# Shaping a nanobody against an NPC2-like protein

Our target was the NPC2-like protein from Meliponini.

Target sequence: MSKTVCELIPNTNTTIKIGFTIDKDVSKVTAVVHGIIMNISIPFPLPNPNACETADSGIQCPLKKGDTLYYKNTLTVLKSYPKVNVIVKWQLKDENNEDIICVLIPSRIK

Starting nanobody, numbered sequentially: EVQLVESGGGVVQPGGSLRLSCVASRITSGVALMAWYRQTPGNQRDWLATIIKGYYKDYADSVKGRFTVSRDNAKNTVYLQMNSLRPEDTALYYCRDFKYDYWGQGTLVTVSS

Here is the predicted structure of the unmutated complex.
Amino acid sequence: MSKTVCELIPNTNTTIKIGFTIDKDVSKVTAVVHGIIMNISIPFPLPNPNACETADSGIQCPLKKGDTLYYKNTLTVLKSYPKVNVIVKWQLKDENNEDIICVLIPSRIK
Amino acid sequence: EVQLVESGGGVVQPGGSLRLSCVASRITSGVALMAWYRQTPGNQRDWLATIIKGYYKDYADSVKGRFTVSRDNAKNTVYLQMNSLRPEDTALYYCRDFKYDYWGQGTLVTVSS
Repeated sequence: MSKTVCELIPNTNTTIKIGFTIDKDVSKVTAVVHGIIMNISIPFPLPNPNACETADSGIQCPLKKGDTLYYKNTLTVLKSYPKVNVIVKWQLKDENNEDIICVLIPSRIK
Repeated sequence: EVQLVESGGGVVQPGGSLRLSCVASRITSGVALMAWYRQTPGNQRDWLATIIKGYYKDYADSVKGRFTVSRDNAKNTVYLQMNSLRPEDTALYYCRDFKYDYWGQGTLVTVSS
């Protein structure tokens, strides 16, 4: 968990980079993102949720147990979102919809 | 499982007022984070106002001072009070629930002399 608050500027892209070591063989990687605002979990739909098929994602499927990977993607925040602190929950899920990683990113929507 | 229904649209003269309603039905938890949008033909939906839990409120610059968002938790209803209406406010108005990512079907507001 990062102690630095990530600033999210509406209508701009913010790059998210997550490093991890995979603990199982995985054939599919799907990104699922939520924003937690005032204890309300709000989905952030991604245009490119399939990391295996996302250019420059850092993920080339299949993944082997023991691989160290650096997942990369962008987050775009709508003007309609409140200008408050948000915890961005970024999950990568395997083919069984089970978590590979779950990262909480303290952020502020400006 | 959640349905959002907008109402209160109609025809009004410039300078007039309307109050739109967005009723959330078939939901037990209420509408915690809601927003209002509007859309003119050929354009994307424009954000107007956001309300969280009844006390956080924010507005687009184009409507700030003229539009007010509010809610009645007992009725699972969010309101958009629109004052000092202008012809450019003519649009189809939508409410949106962010938690379940639902949209209503819209209510038409026409401002014409």

Every structure and binding outcome here was predicted, and nothing was measured.

## 1. Leu33→Pro + Tyr55→Lys

We began with the binder's Leu33, in CDR1, which rested against target Ile42, and Tyr55, in CDR2, which lay on target Met38. The variant's predicted affinity was far lower than that of the parent, our best design so far. No reliable complex emerged. Proline may have distorted the backbone, or lysine may have suited methionine poorly.

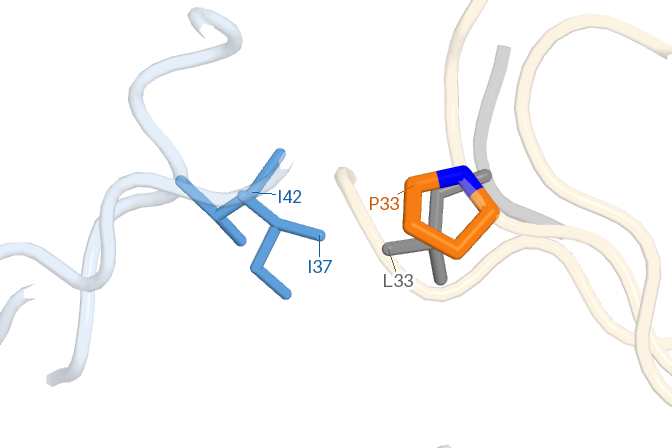
Leu33→Pro beside target Ile37 and Ile42, with the old side chain gray, the new one orange and target residues blue. Dashes in these pictures mark polar contacts in a single prediction; some don't hold up in repeat predictions, and the text doesn't count them.

## 2. Thr50→Ser + Tyr56→Arg

In CDR2, Thr50 and Tyr56 hydrogen-bonded to the target backbone at Ser80 and Lys83 respectively, and the tyrosine also covered target Pro82 and Val84. For predicted binding, this pair was detrimental. The binder's placement became uncertain, perhaps through losing the ring, though serine could share the blame.

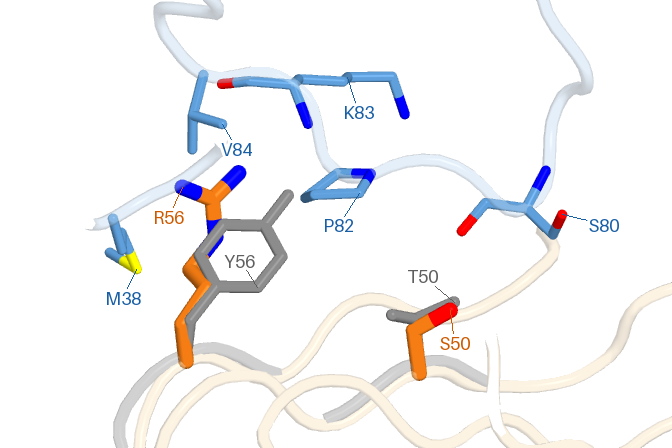
Thr50→Ser + Tyr56→Arg on the parent's pose, with target Met38, Ser80, Pro82, Lys83 and Val84.

## 3. Tyr55→Val + Lys99→Leu

Tyr55 touched target Met38, while Lys99, in CDR3, leaned on target Ile40. Set against the parent, the variant's modelled binding was inferior. It found no convincing position. Valine may have been too short to replace tyrosine, but neither change was tested alone.

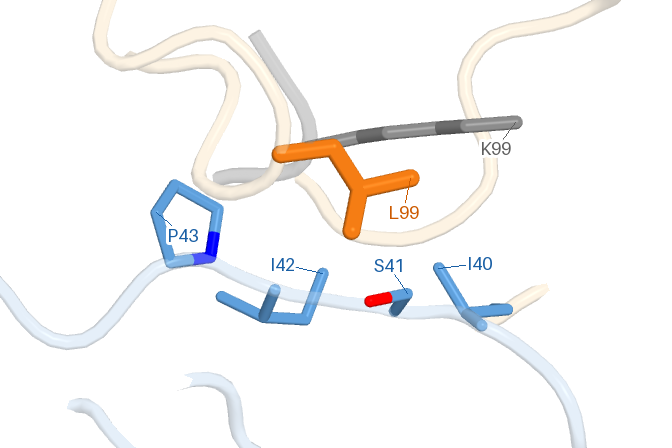
Lys99→Leu on the parent's pose, with target Ile40, Ser41, Ile42 and Pro43.

## 4. Ile52→Thr

Ile52, in CDR2, nestled against target Met38 and Pro82. The binder carrying threonine was predicted to underperform the parent by a wide margin. No dependable arrangement appeared, plausibly because a hydroxyl is costly to bury between nonpolar side chains.

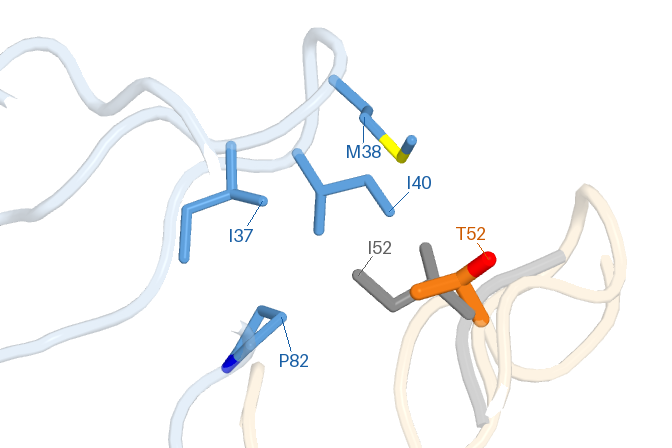
Ile52→Thr on the parent's pose, with target Ile37, Met38, Ile40 and Pro82.

## 5. Leu33→Ala

This change trimmed the leucine that met target Ile42. With alanine installed, the computed binding was about equivalent. Ala33 only grazed target Ile40 and Ile42, while binder Tyr56 picked up target Met38, possibly offsetting the loss. The parent stayed.

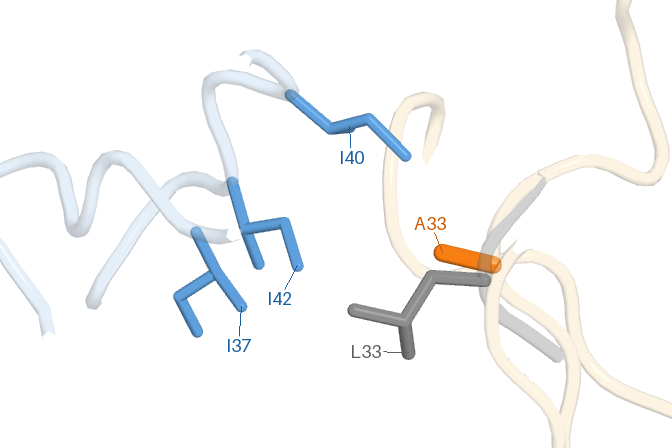
Leu33→Ala beside target Ile37, Ile40 and Ile42.

## 6. Leu33→Ala + Phe98→Leu

The same trim came with a change to CDR3's Phe98, which spanned target Ile42, Ser80 and Tyr81. This variant was predicted to be about as effective as the parent, and was not kept. Leu98 retained only target Ile42, and binder Ala33 and Tyr56 behaved as in the previous round. The ring seemed dispensable here.

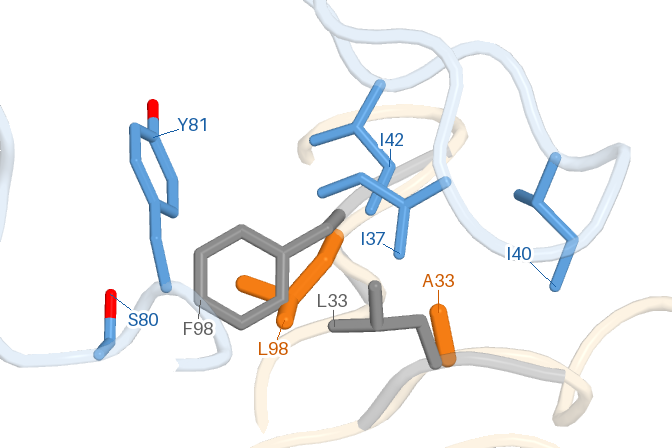
Leu33→Ala + Phe98→Leu beside target Ile37, Ile40, Ile42, Ser80 and Tyr81.

## 7. Tyr55→Pro + Tyr56→Ser

Together, these tyrosines contacted target Met38, Pro82, Val84 and the Lys83 backbone. The variant's predicted affinity was lower than the parent's. Its docking was unresolved. Removing both rings probably sacrificed nonpolar contact, and proline may have reshaped CDR2.

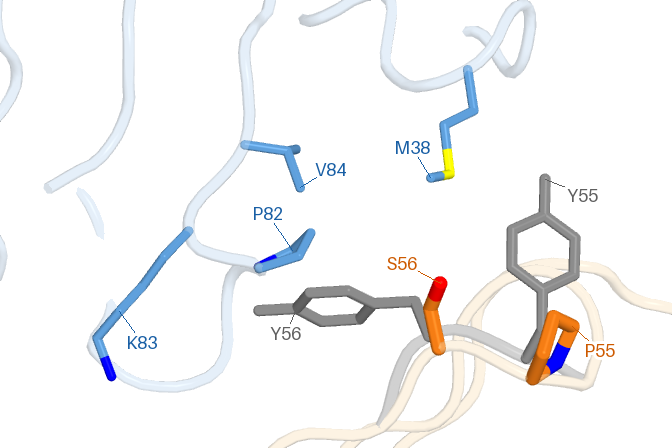
Tyr55→Pro + Tyr56→Ser on the parent's pose, with target Met38, Pro82, Lys83 and Val84.

## 8. Ala32→Lys + Ile52→Val

Ala32, in CDR1, just brushed target Ile40, and Ile52 sat against target Met38 and Pro82. For predicted binding, the pair was highly beneficial, and the variant became the parent.

Lys32 now lay against target Ile40, presumably using its hydrocarbon stem. Val52 kept both partners, and binder Tyr56 gained target Met38. Valine is shaped like threonine, which suggests that polarity was the trouble in round 4. Still, we could not credit either change alone.

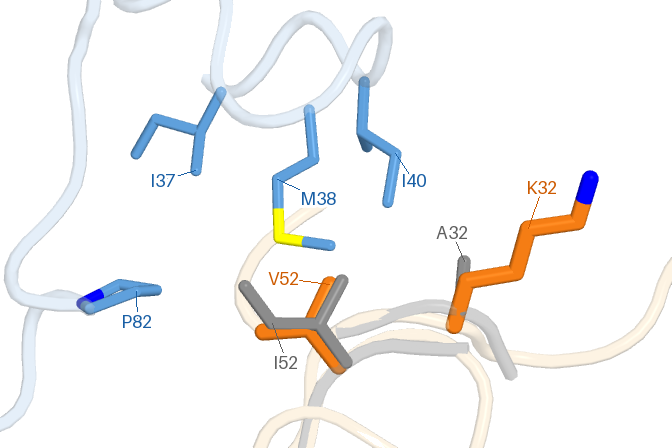
Ala32→Lys + Ile52→Val beside target Ile37, Met38, Ile40 and Pro82.

## 9. Leu33→Tyr

In the new parent, Leu33 touched target Ile37, Ile42 and Pro82. Set against that parent, the tyrosine variant's modelled binding was far inferior. It could not be placed with confidence, and the likely problem was a large, polar-tipped ring in a snug, oily space.

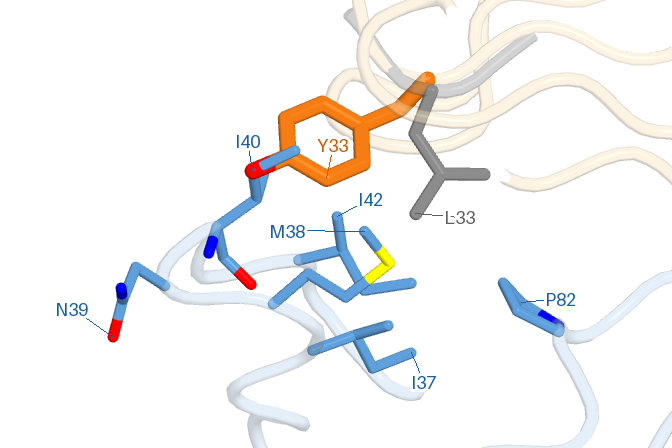
Leu33→Tyr on the parent's pose, with target residues including Ile37, Ile42 and Pro82.

## 10. Tyr56→Met

Tyr56 covered target Met38, Pro82 and Val84 and hydrogen-bonded to the Lys83 backbone. Carrying methionine, the binder fell far short of the parent in predicted binding.

Met56 kept only target Met38 and Val84. Elsewhere, binder Asp58 lost its salt bridge to target Lys83 and framework Trp47 left target Lys79, although framework Tyr37 gained packing against target Ser80. The ring and hydroxyl apparently helped hold this target loop in position.

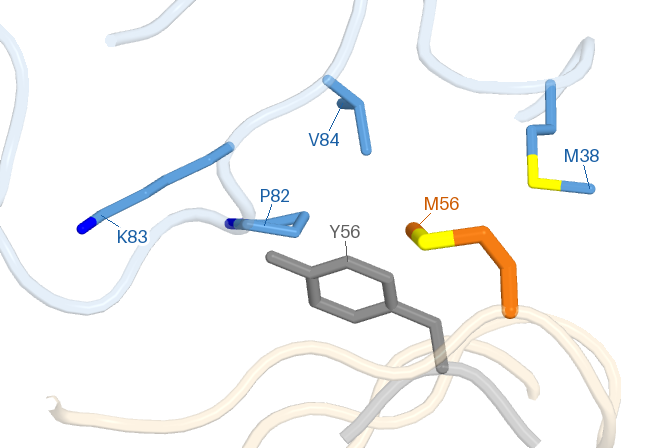
Tyr56→Met beside target Met38, Pro82, Lys83 and Val84.

## 11. Leu33→Val + Phe98→Trp

Leu33 met target Ile37, Ile42 and Pro82, and Phe98 met target Ile42 and Tyr81. With both changes installed, the design was predicted to be a far inferior binder. No trustworthy complex resulted. Smaller residues had been tolerated at both positions in the earlier parent, so tryptophan's bulk was a suspect, though an unproven one.

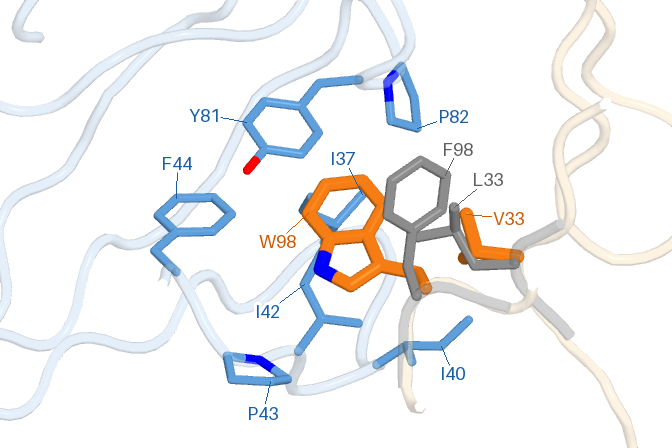
Leu33→Val + Phe98→Trp on the parent's pose, with target residues including Ile37, Ile42, Tyr81 and Pro82.

## 12. Lys99→Val

By now, Lys99 only skimmed target Ser41, Ile42 and Pro43. The valine variant was a stronger predicted binder and became the parent. Val99 made light contact with those residues and with target Ile40, which hardly explained the gain. A compact nonpolar side chain may simply have suited this largely hydrophobic strand.

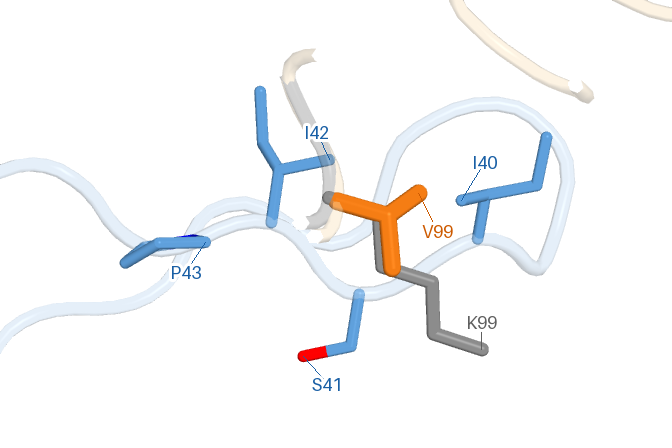
Lys99→Val beside target Ile40, Ser41, Ile42 and Pro43.

## 13. Tyr55→Lys + Asp58→Ser

Tyr55 lay on target Met38, and Asp58, also in CDR2, paired with the charge of target Lys83. Computed affinity for this variant was far lower. Neither new residue held a steady contact, and binder Tyr56 lost target Met38 too. The missing packing, the missing salt bridge or both could have been responsible.

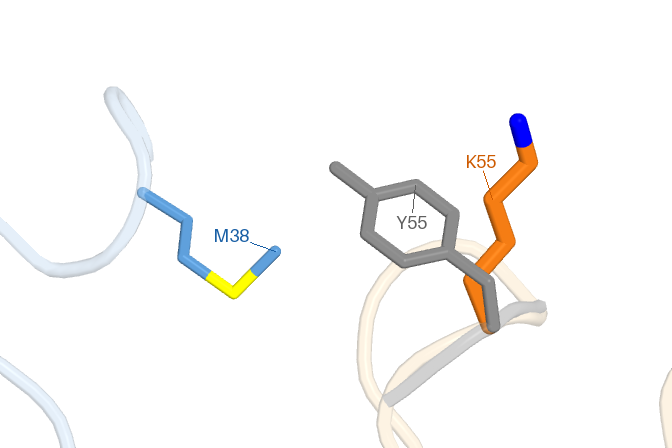
Tyr55→Lys beside target Met38.

## 14. Lys53→Tyr

Lys53, in CDR2, hydrogen-bonded to the backbone of target Met38 and rested on target Ile40. For modelled binding, tyrosine was severely detrimental. It touched both residues but made no such hydrogen bond, suggesting that packing could not replace that polar anchor.

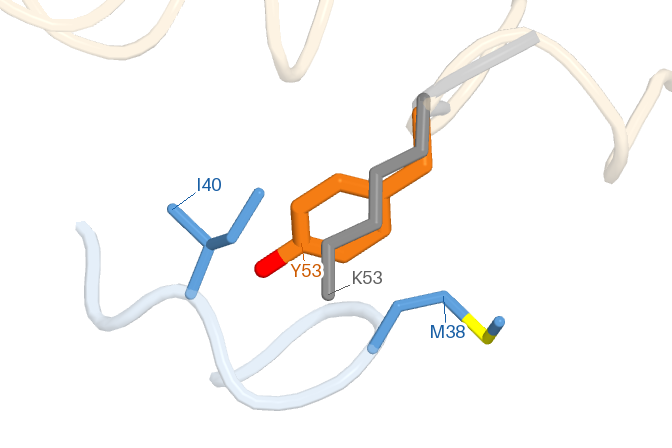
Lys53→Tyr beside target Met38 and Ile40, with the parent laid onto the variant's pose.

## 15. Val52→Phe

Val52 fitted against target Met38 and Pro82. Compared with the parent, the variant's predicted binding was inferior. Phe52 reached target Ile37, Met38 and Ile40 but left Pro82. Binder Leu33 lost target Ile37, and target Met38 lost both its hydrogen bond from binder Lys53 and its contact with binder Tyr55. The ring probably crowded its neighbours aside.

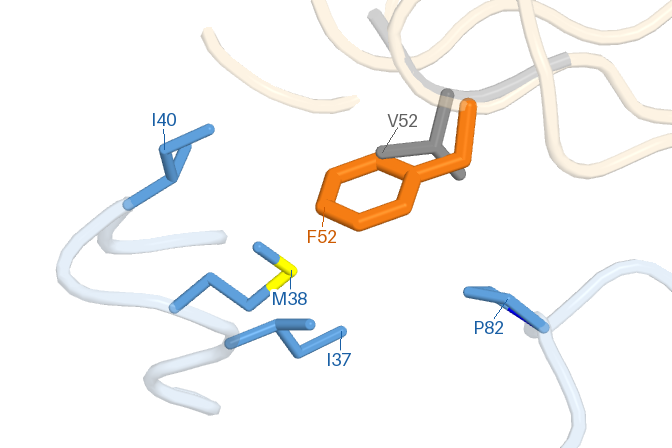
Val52→Phe beside target Ile37, Met38, Ile40 and Pro82.

## 16. Leu33→Glu

We returned to the leucine among target Ile37, Ile42 and Pro82. With glutamate installed, the binder was expected to be far inferior. It had no well-defined placement, probably because these nonpolar residues offered nothing to stabilize a buried charge.

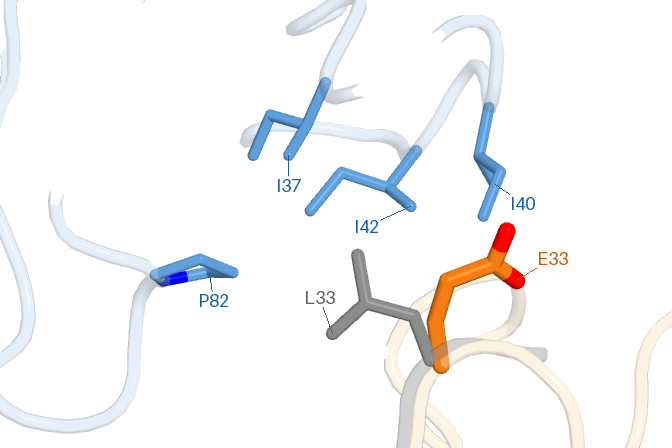
Leu33→Glu on the parent's pose, with target Ile37, Ile40, Ile42 and Pro82.

## 17. Lys32→Tyr + Lys53→Gly

Both lysines leaned on target Ile40, and Lys53 also bonded to the target's Met38 backbone. This variant of the parent was a far weaker predicted binder. Tyr32 kept target Ile40, but Gly53 made no lasting contact. Binder Leu33 lost target Ile37, and binder Val52 and Tyr56 lost target Met38. Losing Lys53 was a plausible cause, given round 14, though Tyr32 may have contributed.

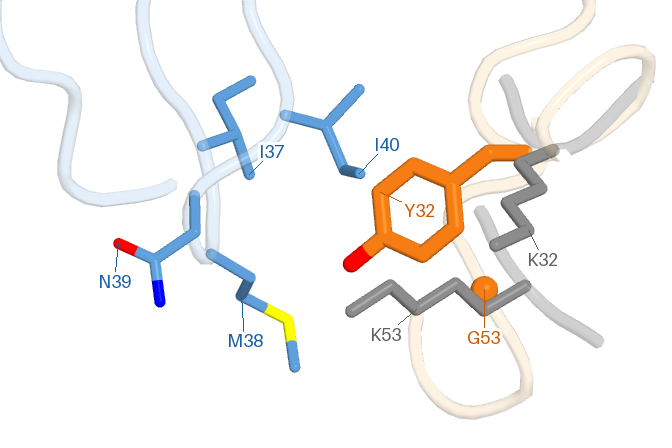
Lys32→Tyr + Lys53→Gly beside target Ile37, Met38, Asn39 and Ile40.

## What this target wants from a binder

The best design carried Ala32→Lys + Ile52→Val + Lys99→Val. Its predicted binding was far better than the starting nanobody's, with moderate confidence in the modelled interface.

Final sequence: EVQLVESGGGVVQPGGSLRLSCVASRITSGVKLMAWYRQTPGNQRDWLATIVKGYYKDYADSVKGRFTVSRDNAKNTVYLQMNSLRPEDTALYYCRDFVYDYWGQGTLVTVSS

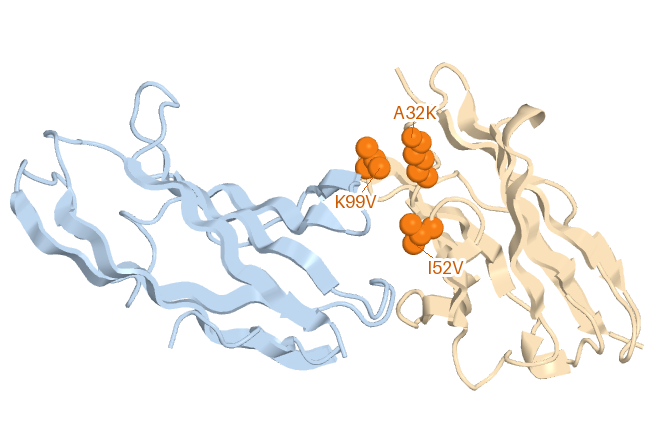
The final complex, with the target pale blue, the binder pale orange and the changed side chains as orange spheres.

The predictions favored modestly sized nonpolar residues against target Ile37, Met38, Ile42 and Pro82: leucine at binder position 33, where alanine was tolerated early on, and valine at 52. Nearby, they favored valine over lysine at 99, and phenylalanine or, in one pairing, leucine at 98. Binder Lys32 added contact with target Ile40, although its benefit was never separated from that of Val52.

Around that core, they favored keeping binder Lys53 and Tyr56 for their hydrogen bonds to the target backbone. Paired changes also supported Tyr55 against target Met38 and an acidic Asp58 opposite target Lys83. Binder Tyr37, Trp47 and Thr50 held target Ser80, but none was tested alone.

What the predictions disfavored was added polarity, charge or aromatic bulk in the core at 33 and 52, and giving up the hydrogen bonds at 53 and 56 for packing alone.